The surface this binder covers belongs to a virulence factor domain-containing protein from Rhodobacterales. It combines a helical face rich in acidic side chains, a loop between helices, and neighbouring strands and a loop that carry a tryptophan and several basic residues. The binder is an antibody Fv whose VH lies mainly over the helical region and whose VL reaches the basic patch.

Target sequence: MAQITLVYWRDIPAQIIAGKGRRGVKKPLPERFEQAIDRAAMKIGAKDSDAYLAEWRKVAAGEEPGDDAEAAEAVLARILSDYDTARLRALIANDGWEPPSS

Starting Fv: VH: QVQLVQSGAEVKKPGASVKVSCKASGYAFRVFPIHWVRQAPGQGLEWMGYIDPGDGDTKYAQNFQDRVTMTRDTSISTAYMELSRLRSDDTAVYYCARGIPLPDGQVMGYWGQGTTVTVSS VL: DIVMSQSPSSLSASVGDRVTITCKSSQSLYSEEYESDLLAWYQQKPGKSPKLLIYWASTLRSGVPDRFSGSGSGTDFTLTISSLQPEDFATYYCQQDYDGITFGQGTKLEIK

Predicted complex (target, then binder):
């Protein structure tokens, strides 16, 4: 079992961390997530880098079966499936936050 | 798409100044520091400093502190680096660069094409 | 300033070889805040801008081939190319961003 931490900018995922500390496996998400963050930051008109940097957060996301590398790959596959183009577009449209459900 | 497009090559005499521009597009210009890095012919990379385009705050490498000025114009998403009192050993390619979106944003994932500055008598 | 020393300054290798390049810093680059060593690796081909390969010592940038890997901690870091390809002919730089920014002097990799 590996502990999972997700790194977000507002509600847009950016990175997966499987395990802890220096030895944790850190897996960045594909470029479309990076681009979504850039677009959301552009849309909200953040005044400076401090305002932008304040929106970063780490979220404990439970445990995943396997070693750190296997766990990171499984979580990556799940995020890629969950965050399709439409969901990223919706996040951008809602200033980087998940829209209200229903 | 993040793009950094720099001004064209310059030929200068010793004692002059040069001002290189870096026009940014495809992202929130005000929120990501612009770094300037130079490379003399056959030499390694040398960090010169950065500007935070939001408030215009700068940090310069100690070697350049007396001669470099970094500015920006947010209305046209453009950063500038000016180096004064040029010497022949300032001959180099000058790059602008932007960080990737990390909590620690000082890892340069996006680079301009470079501007060649030649300083000769 | 934190001094970054690379070795070797240059090397030649054949396609398919495993190559290692080392980088040493004058002080620890480990950030407790980010739980990471603040060390990056760049590749630069002649006439081109640098390309980010690895950050936080071992995190591979998205889109970089997985034959590239980074390891090490504290003051001692290694870039490894597991099976050298013809397109890997380049100069490689390490960079710290723990306190200011400094680059190593570069390692030129030539392919026989």
């Amino acid at each position: 079992m590996a502990q999972i931490t997700l790194v977000y900018w507002r509600d847009i995922p950016a990175q997966i961390i499987a395990g802890k500390g220096r030895r944790g496996v850190k897996k960045p998400l594909p470029e479309r997530f990076e681009q979504a963050i850039d677009r959301a930051a552009m849309k909200i008109g953040a005044k400076d880098s401090d305002a932008y940097l304040a929106e970063w957060r780490k979220v404990a996301a439970g445990e995943e079966p396997g070693d750190d590398a296997e766990a990171a790959e499984a979580v990556l596959a799940r995020i890629l499936s969950d965050y399709d183009t439409a969901r990223l577009r919706a996040l951008i449209a809602n200033d980087g936050w998940e829209p209200p459900s229903s | 798409q993040v793009q950094l497009v720099q001004s064209g090559a310059e030929v200068k005499k010793p004692g002059a100044s040069v001002k290189v521009s870096c026009k940014a597009s495809g992202y929130a210009f005000r929120v990501f520091p612009i770094h300037w890095v130079r490379q003399a012919p056959g030499q390694g990379l040398e960090w010169m400093g950065y500007i935070d385009p939001g408030d215009g705050d700068t940090k310069y490498a100690q070697n350049f502190q007396d001669r470099v000025t970094m500015t920006r114009d947010t209305s046209i998403s453009t950063a500038y680096m000016e180096l004064s009192r040029l010497r022949s050993d300032d001959t180099a390619v000058y790059y602008c660069a932007r960080g990737i979106p990390l909590p620690d944003g000082q890892v340069m994932g996006y680079w301009g094409q470079g501007t060649t500055v030649t300083v000769s008598s | 300033d934190i001094v970054m020393s690379q070795s070797p300054s240059s090397l030649s290798a054949s396609v398919g070889d495993r190559v290692t390049i080392t980088c040493k810093s004058s002080q620890s680059l480990y950030s407790e805040e980010y739980e990471s060593d603040l060390l990056a690796w760049y590749q630069q081909k002649p006439g081109k801008s640098p390309k980010l390969l690895i950050y936080w010592a071992s995190t591979l940038r998205s889109g970089v081939p997985d034959r590239f890997s980074g390891s090490g901690s504290g003051t001692d870091f290694t870039l490894t190319i597991s099976s050298l390809q013809p397109e890997d002919f380049a100069t490689y730089y390490c960079q710290q961003d723990y306190d200011g920014i400094t680059f190593g002097q570069g390692t030129k990799l030539e392919i026989k």

All structures and binding changes described here are computational predictions, not experimental observations. Binder residues are marked VH or VL and numbered sequentially along each chain, while unmarked residues belong to the target.

## Mutant 1: VH F32H

Against the starting design, VH F32H likely wins on predicted binding. The CDR-H1 phenylalanine rests against D38 and Y52. Histidine keeps the Y52 contact and hydrogen-bonds to D38, suggesting that a smaller, polar ring suits this acidic spot. The change is carried forward.

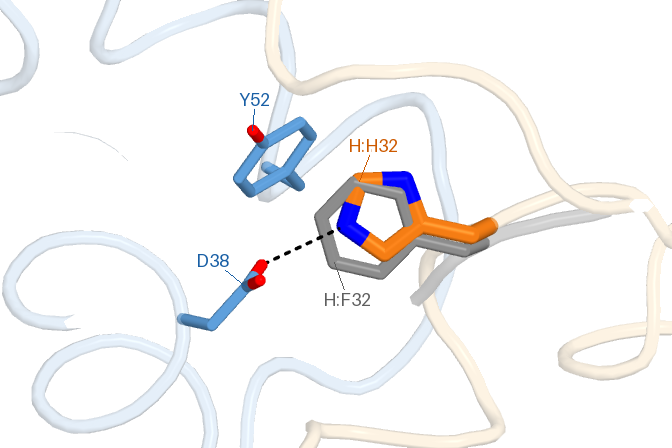
VH F32H beside target D38 and Y52, with the old side chain in gray, the new one in orange and target residues in blue. The close-ups each come from a single predicted structure, whose polar contacts are dashed; the text follows the consensus of the predictions, so the two can differ.

## Mutant 2: VH D52K

VH D52K is expected to strengthen the complex. The CDR-H2 aspartate hydrogen-bonds to S49, which lysine only grazes, so direct contacts do not explain the gain. Reversing the charge near the acidic D48 and D50 plausibly helps. This mutant becomes the running best.

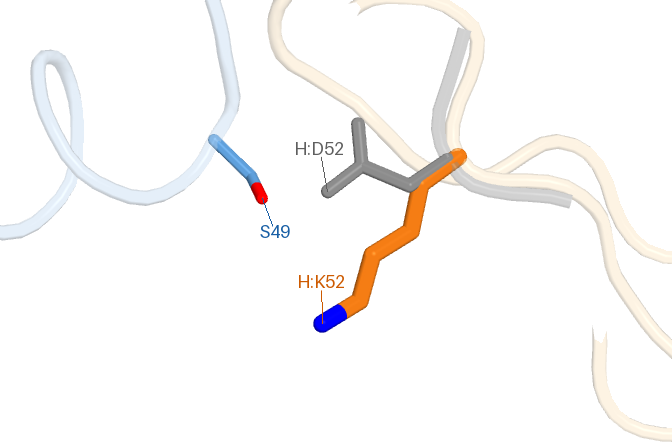
VH D52K beside target S49.

## Mutant 3: VH A28Y/D104G

Judged against the running best, VH A28Y/D104G confers improved predicted binding. In CDR-H1, alanine touches A41 and M42. Tyrosine extends that coverage to G45 and A46 and hydrogen-bonds to the A46 backbone, while its own backbone bonds to D38. VH 104, in CDR-H3, has no lasting target contact in either form.

Nearby, VH K52 gains a salt bridge to D50, VH R98 switches from D38 to E34, and VH H32 loses its bond to D38. The tyrosine offers the more visible explanation, but the changes are not separated here. Both are kept.

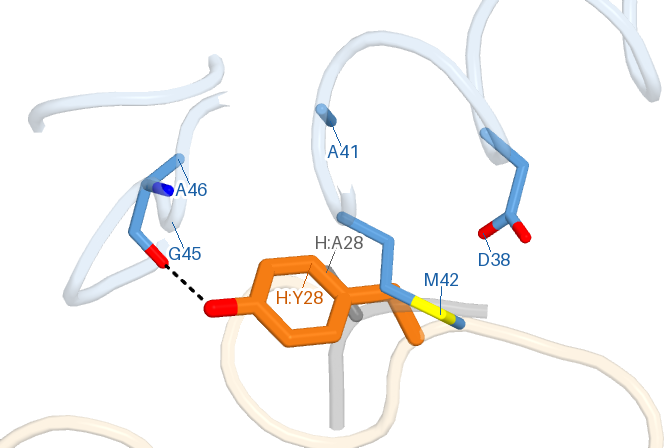
VH A28Y with target D38, A41, M42, G45 and A46.

## Mutant 4: VH H32Y

Benchmarked against the running best, VH H32Y ranks far lower for computed binding. Histidine at this stage simply leans on Y52, whereas tyrosine contacts and hydrogen-bonds to both D38 and Y52. However, the backbone bonds from VH Y28 to D38 and VH P101 to Y52 disappear. The larger ring may make its bonds by displacing its neighbours, and histidine stays.

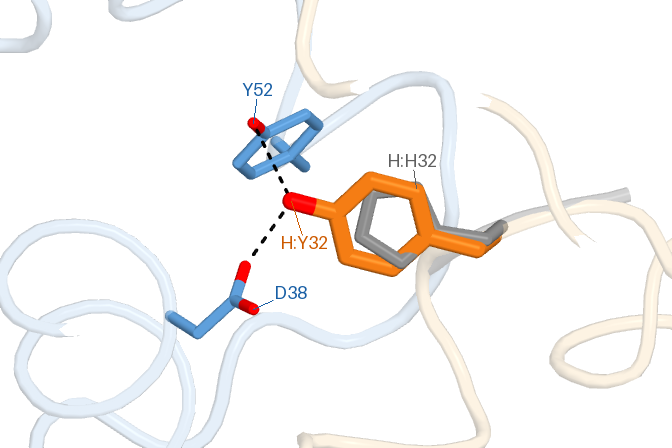
VH H32Y beside target D38 and Y52.

## Mutant 5: VH V31N

If VH V31N is tested, it should come out far behind the running best. This CDR-H1 valine nestles among A46, D48 and Y52. Asparagine retains only Y52, and VH Y28 and VH R30 each lose a hydrogen bond. A compact nonpolar group seems to seat the loop better, so valine remains.

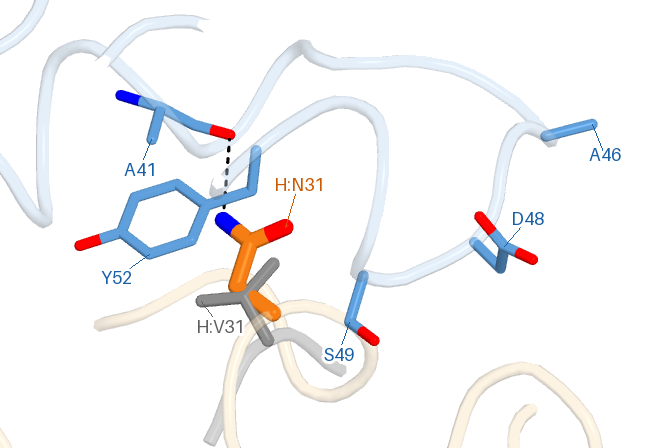
VH V31N with target A46, D48 and Y52.

## Mutant 6: VH K52Q/P103L

Against the running best, VH K52Q/P103L likely loses heavily on predicted binding. Glutamine trades the D50 salt bridge for a hydrogen bond to S49. In CDR-H3, leucine gives up proline's contact with W56 and finds no stable replacement. Either loss could matter, and neither change is kept.

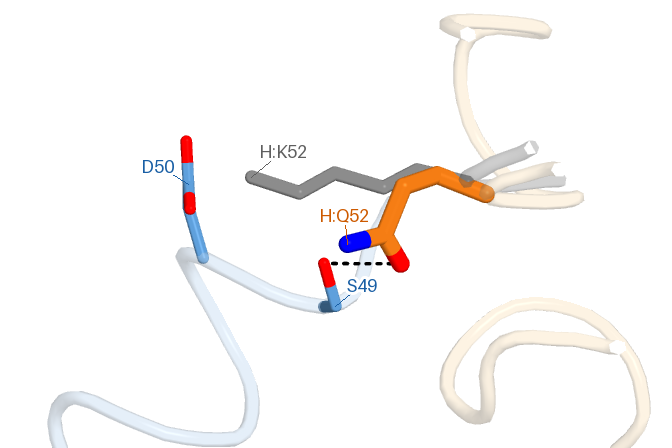
VH K52Q beside target S49 and D50.

## Mutant 7: VH R30N/VL Y30L

VH R30N/VL Y30L is expected to weaken the complex. The CDR-H1 arginine lies along K47 and hydrogen-bonds to its backbone, while the shorter asparagine only skims that loop. In CDR-L1, leucine preserves tyrosine's contact with R22, although VL S73 loses its own. The lost hold on K47 is a plausible cause, but the VL change may contribute. The pair is dropped.

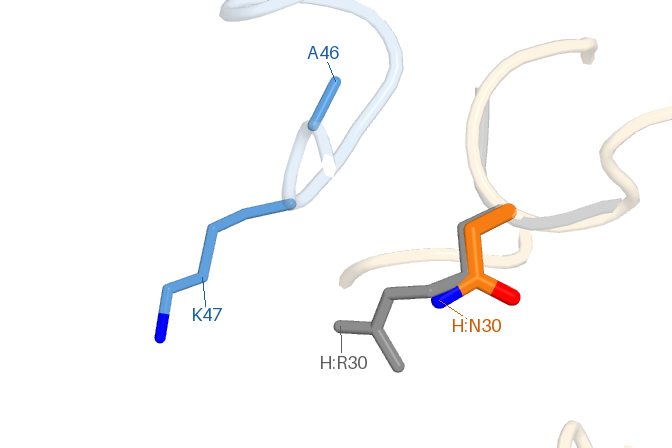
VH R30N near target A46 and K47.

## Mutant 8: VL S58N

Judged against the running best, VL S58N confers essentially no change in modelled binding. The CDR-L2 serine has no persistent partner, and asparagine merely brushes R22. VH R30 also stops resting against K47, without an evident net cost. The position appears peripheral, and serine is retained.

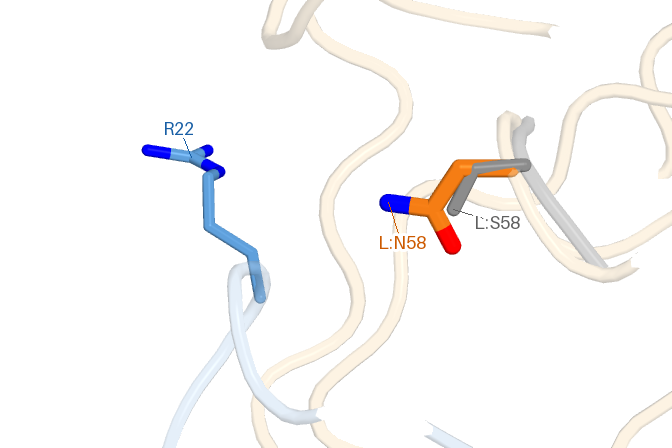
VL S58N near target R22.

## Mutant 9: VH G54R/VL Y30T

Set beside the running best, VH G54R/VL Y30T ranks far lower for predicted binding. The CDR-H2 glycine sits at the fringe of K47 and D48, and the VL tyrosine lies against R22. The mutant cannot be placed reliably on the target, so contacts cannot explain the result or assign it to either change. Both are discarded.

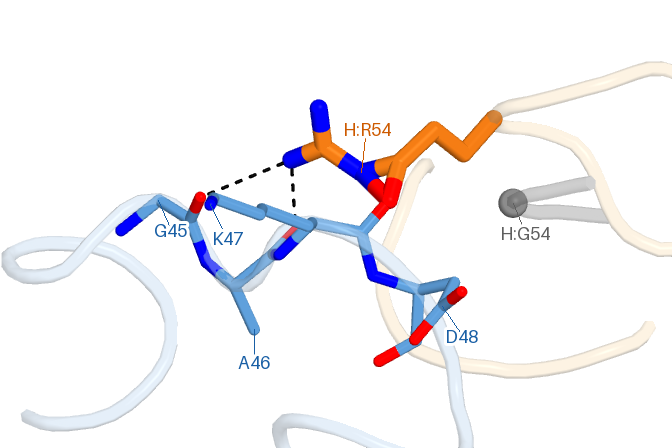
VH G54R with target G45, A46, K47 and D48.

## Mutant 10: VH P103W

If tested, VH P103W should fall behind the running best. Proline contacts W56, and tryptophan adds V7 and K58. Yet VH L102 loses W56, and VH P101 loses its backbone bond to Y52. Proline's constrained ring may hold CDR-H3 in a shape worth more than the added surface, and it stays.

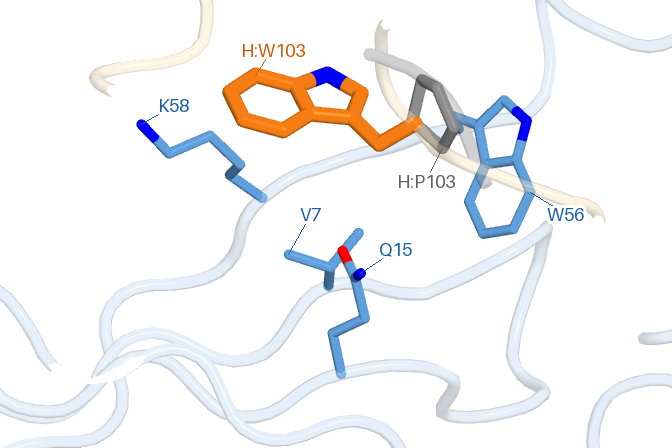
VH P103W with target V7, Q15, W56 and K58.

## Mutant 11: VH H32F

Against the running best, the reversion VH H32F likely loses by a wide margin on computed binding. Both rings rest on Y52, but with phenylalanine the VH Y28 backbone bond to D38 is lost and VH R98 pairs with D38 again, as in the tyrosine mutant. Histidine, which is kept, has no bond to D38 in the running best, so its advantage may lie in its smaller size.

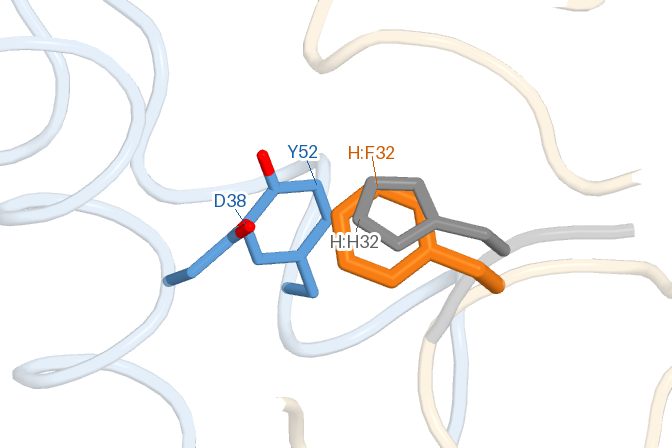
VH H32F beside target D38 and Y52.

## Mutant 12: VH Y28R

VH Y28R is expected to make the complex weaker. Arginine still reaches M42 and G45 and hydrogen-bonds to the backbone of G45 and A46. It lacks tyrosine's packing against A41 and A46 and the backbone bond to D38, and the VH K52 salt bridge also goes. A flat ring apparently fits this patch of small residues better than a flexible, charged chain. Tyrosine remains.

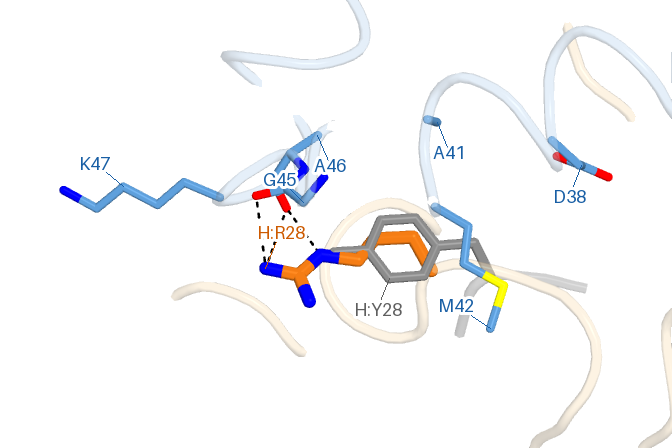
VH Y28R with target D38, A41, M42, G45 and A46.

## Mutant 13: VH G54L/L102W

Judged against the running best, VH G54L/L102W confers greatly diminished predicted binding. At VH 54, leucine exchanges glycine's faint contacts with K47 and D48 for one with S49. In CDR-H3, tryptophan keeps the contact with W56 and adds V7. Meanwhile VH R30 releases K47 and VH Y28 loses its bond to D38. Added bulk at either site could be shifting CDR-H1, and neither change is adopted.

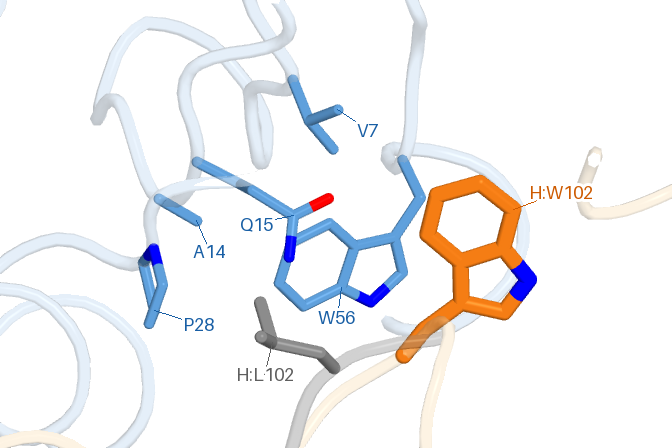
VH L102W with target V7, A14, Q15, P28 and W56.

## Mutant 14: VH V31H

Benchmarked against the running best, VH V31H ranks far lower for modelled binding. Histidine keeps valine's contacts with A46 and Y52, loses D48, and gains A41 and a hydrogen bond to the A46 backbone. VH Y28 loses those same two interactions, along with its bond to D38. The neighbours appear to compete for one patch, and valine is retained.

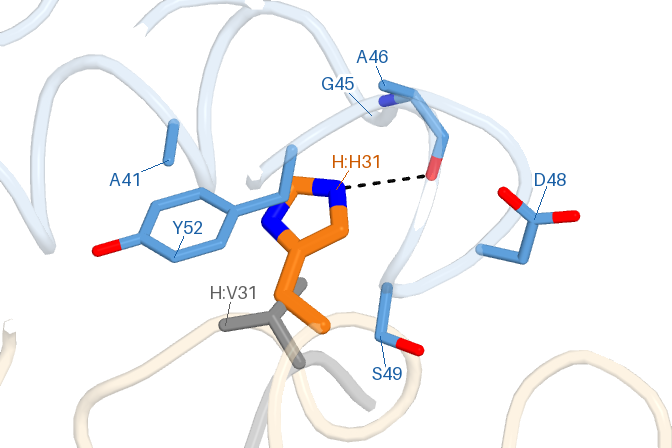
VH V31H with target A41, A46, D48 and Y52.

## Mutant 15: VH R30G

If VH R30G is tested, it should trail the running best by a long way. Glycine cannot reproduce arginine's hold on K47 and only grazes D48 and S49. VH Y28 also loses A41, G45 and its bond to D38. Removing the side chain and freeing the backbone may loosen the whole loop. Arginine stays.

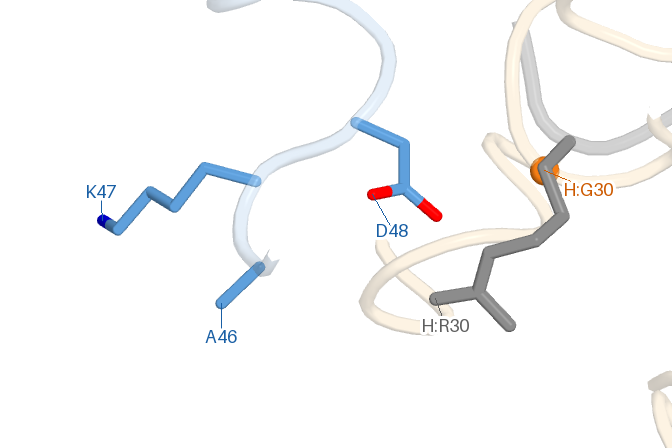
VH R30G near target A46, K47 and D48.

## The best design

The best design overall is mutant 3, which carries VH A28Y/F32H/D52K/D104G and an unchanged VL. It is predicted to bind far better than the starting Fv, and its interface is modelled with confidence.

Final Fv: VH: QVQLVQSGAEVKKPGASVKVSCKASGYYFRVHPIHWVRQAPGQGLEWMGYIKPGDGDTKYAQNFQDRVTMTRDTSISTAYMELSRLRSDDTAVYYCARGIPLPGGQVMGYWGQGTTVTVSS VL: DIVMSQSPSSLSASVGDRVTITCKSSQSLYSEEYESDLLAWYQQKPGKSPKLLIYWASTLRSGVPDRFSGSGSGTDFTLTISSLQPEDFATYYCQQDYDGITFGQGTKLEIK

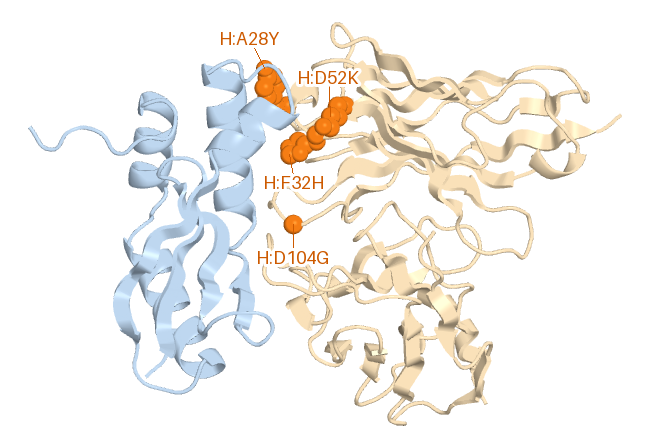
The final complex, with the target in pale blue, the binder in pale orange and side chains that differ from the start as orange spheres.

## What the target wants

The predictions favour a closely fitted CDR-H1: an aromatic ring at VH 28 spanning A41, M42, G45 and A46, a long hydrogen-bond donor at VH 30 reaching K47, a compact nonpolar residue at VH 31, and histidine at VH 32 against Y52. In CDR-H2 they favour positive charge at VH 52, near D50, and in CDR-H3, proline at VH 103 against W56.

Other contacts complete the modelled interface, though no mutant isolates their value. VH R98 and VH Y110 engage E34, VH L102 lies against W56, and the acidic VL D37 and VL E35 pair with R22 and K58.

The predictions disfavour larger side chains at VH 31, VH 32 and VH 103, and removal of the side chain at VH 30. Replacing VH G54 also looks risky, although it is changed only in pairs. Above all, they disfavour new contacts that displace existing ones, especially the backbone bonds from VH Y28 to D38 and VH P101 to Y52.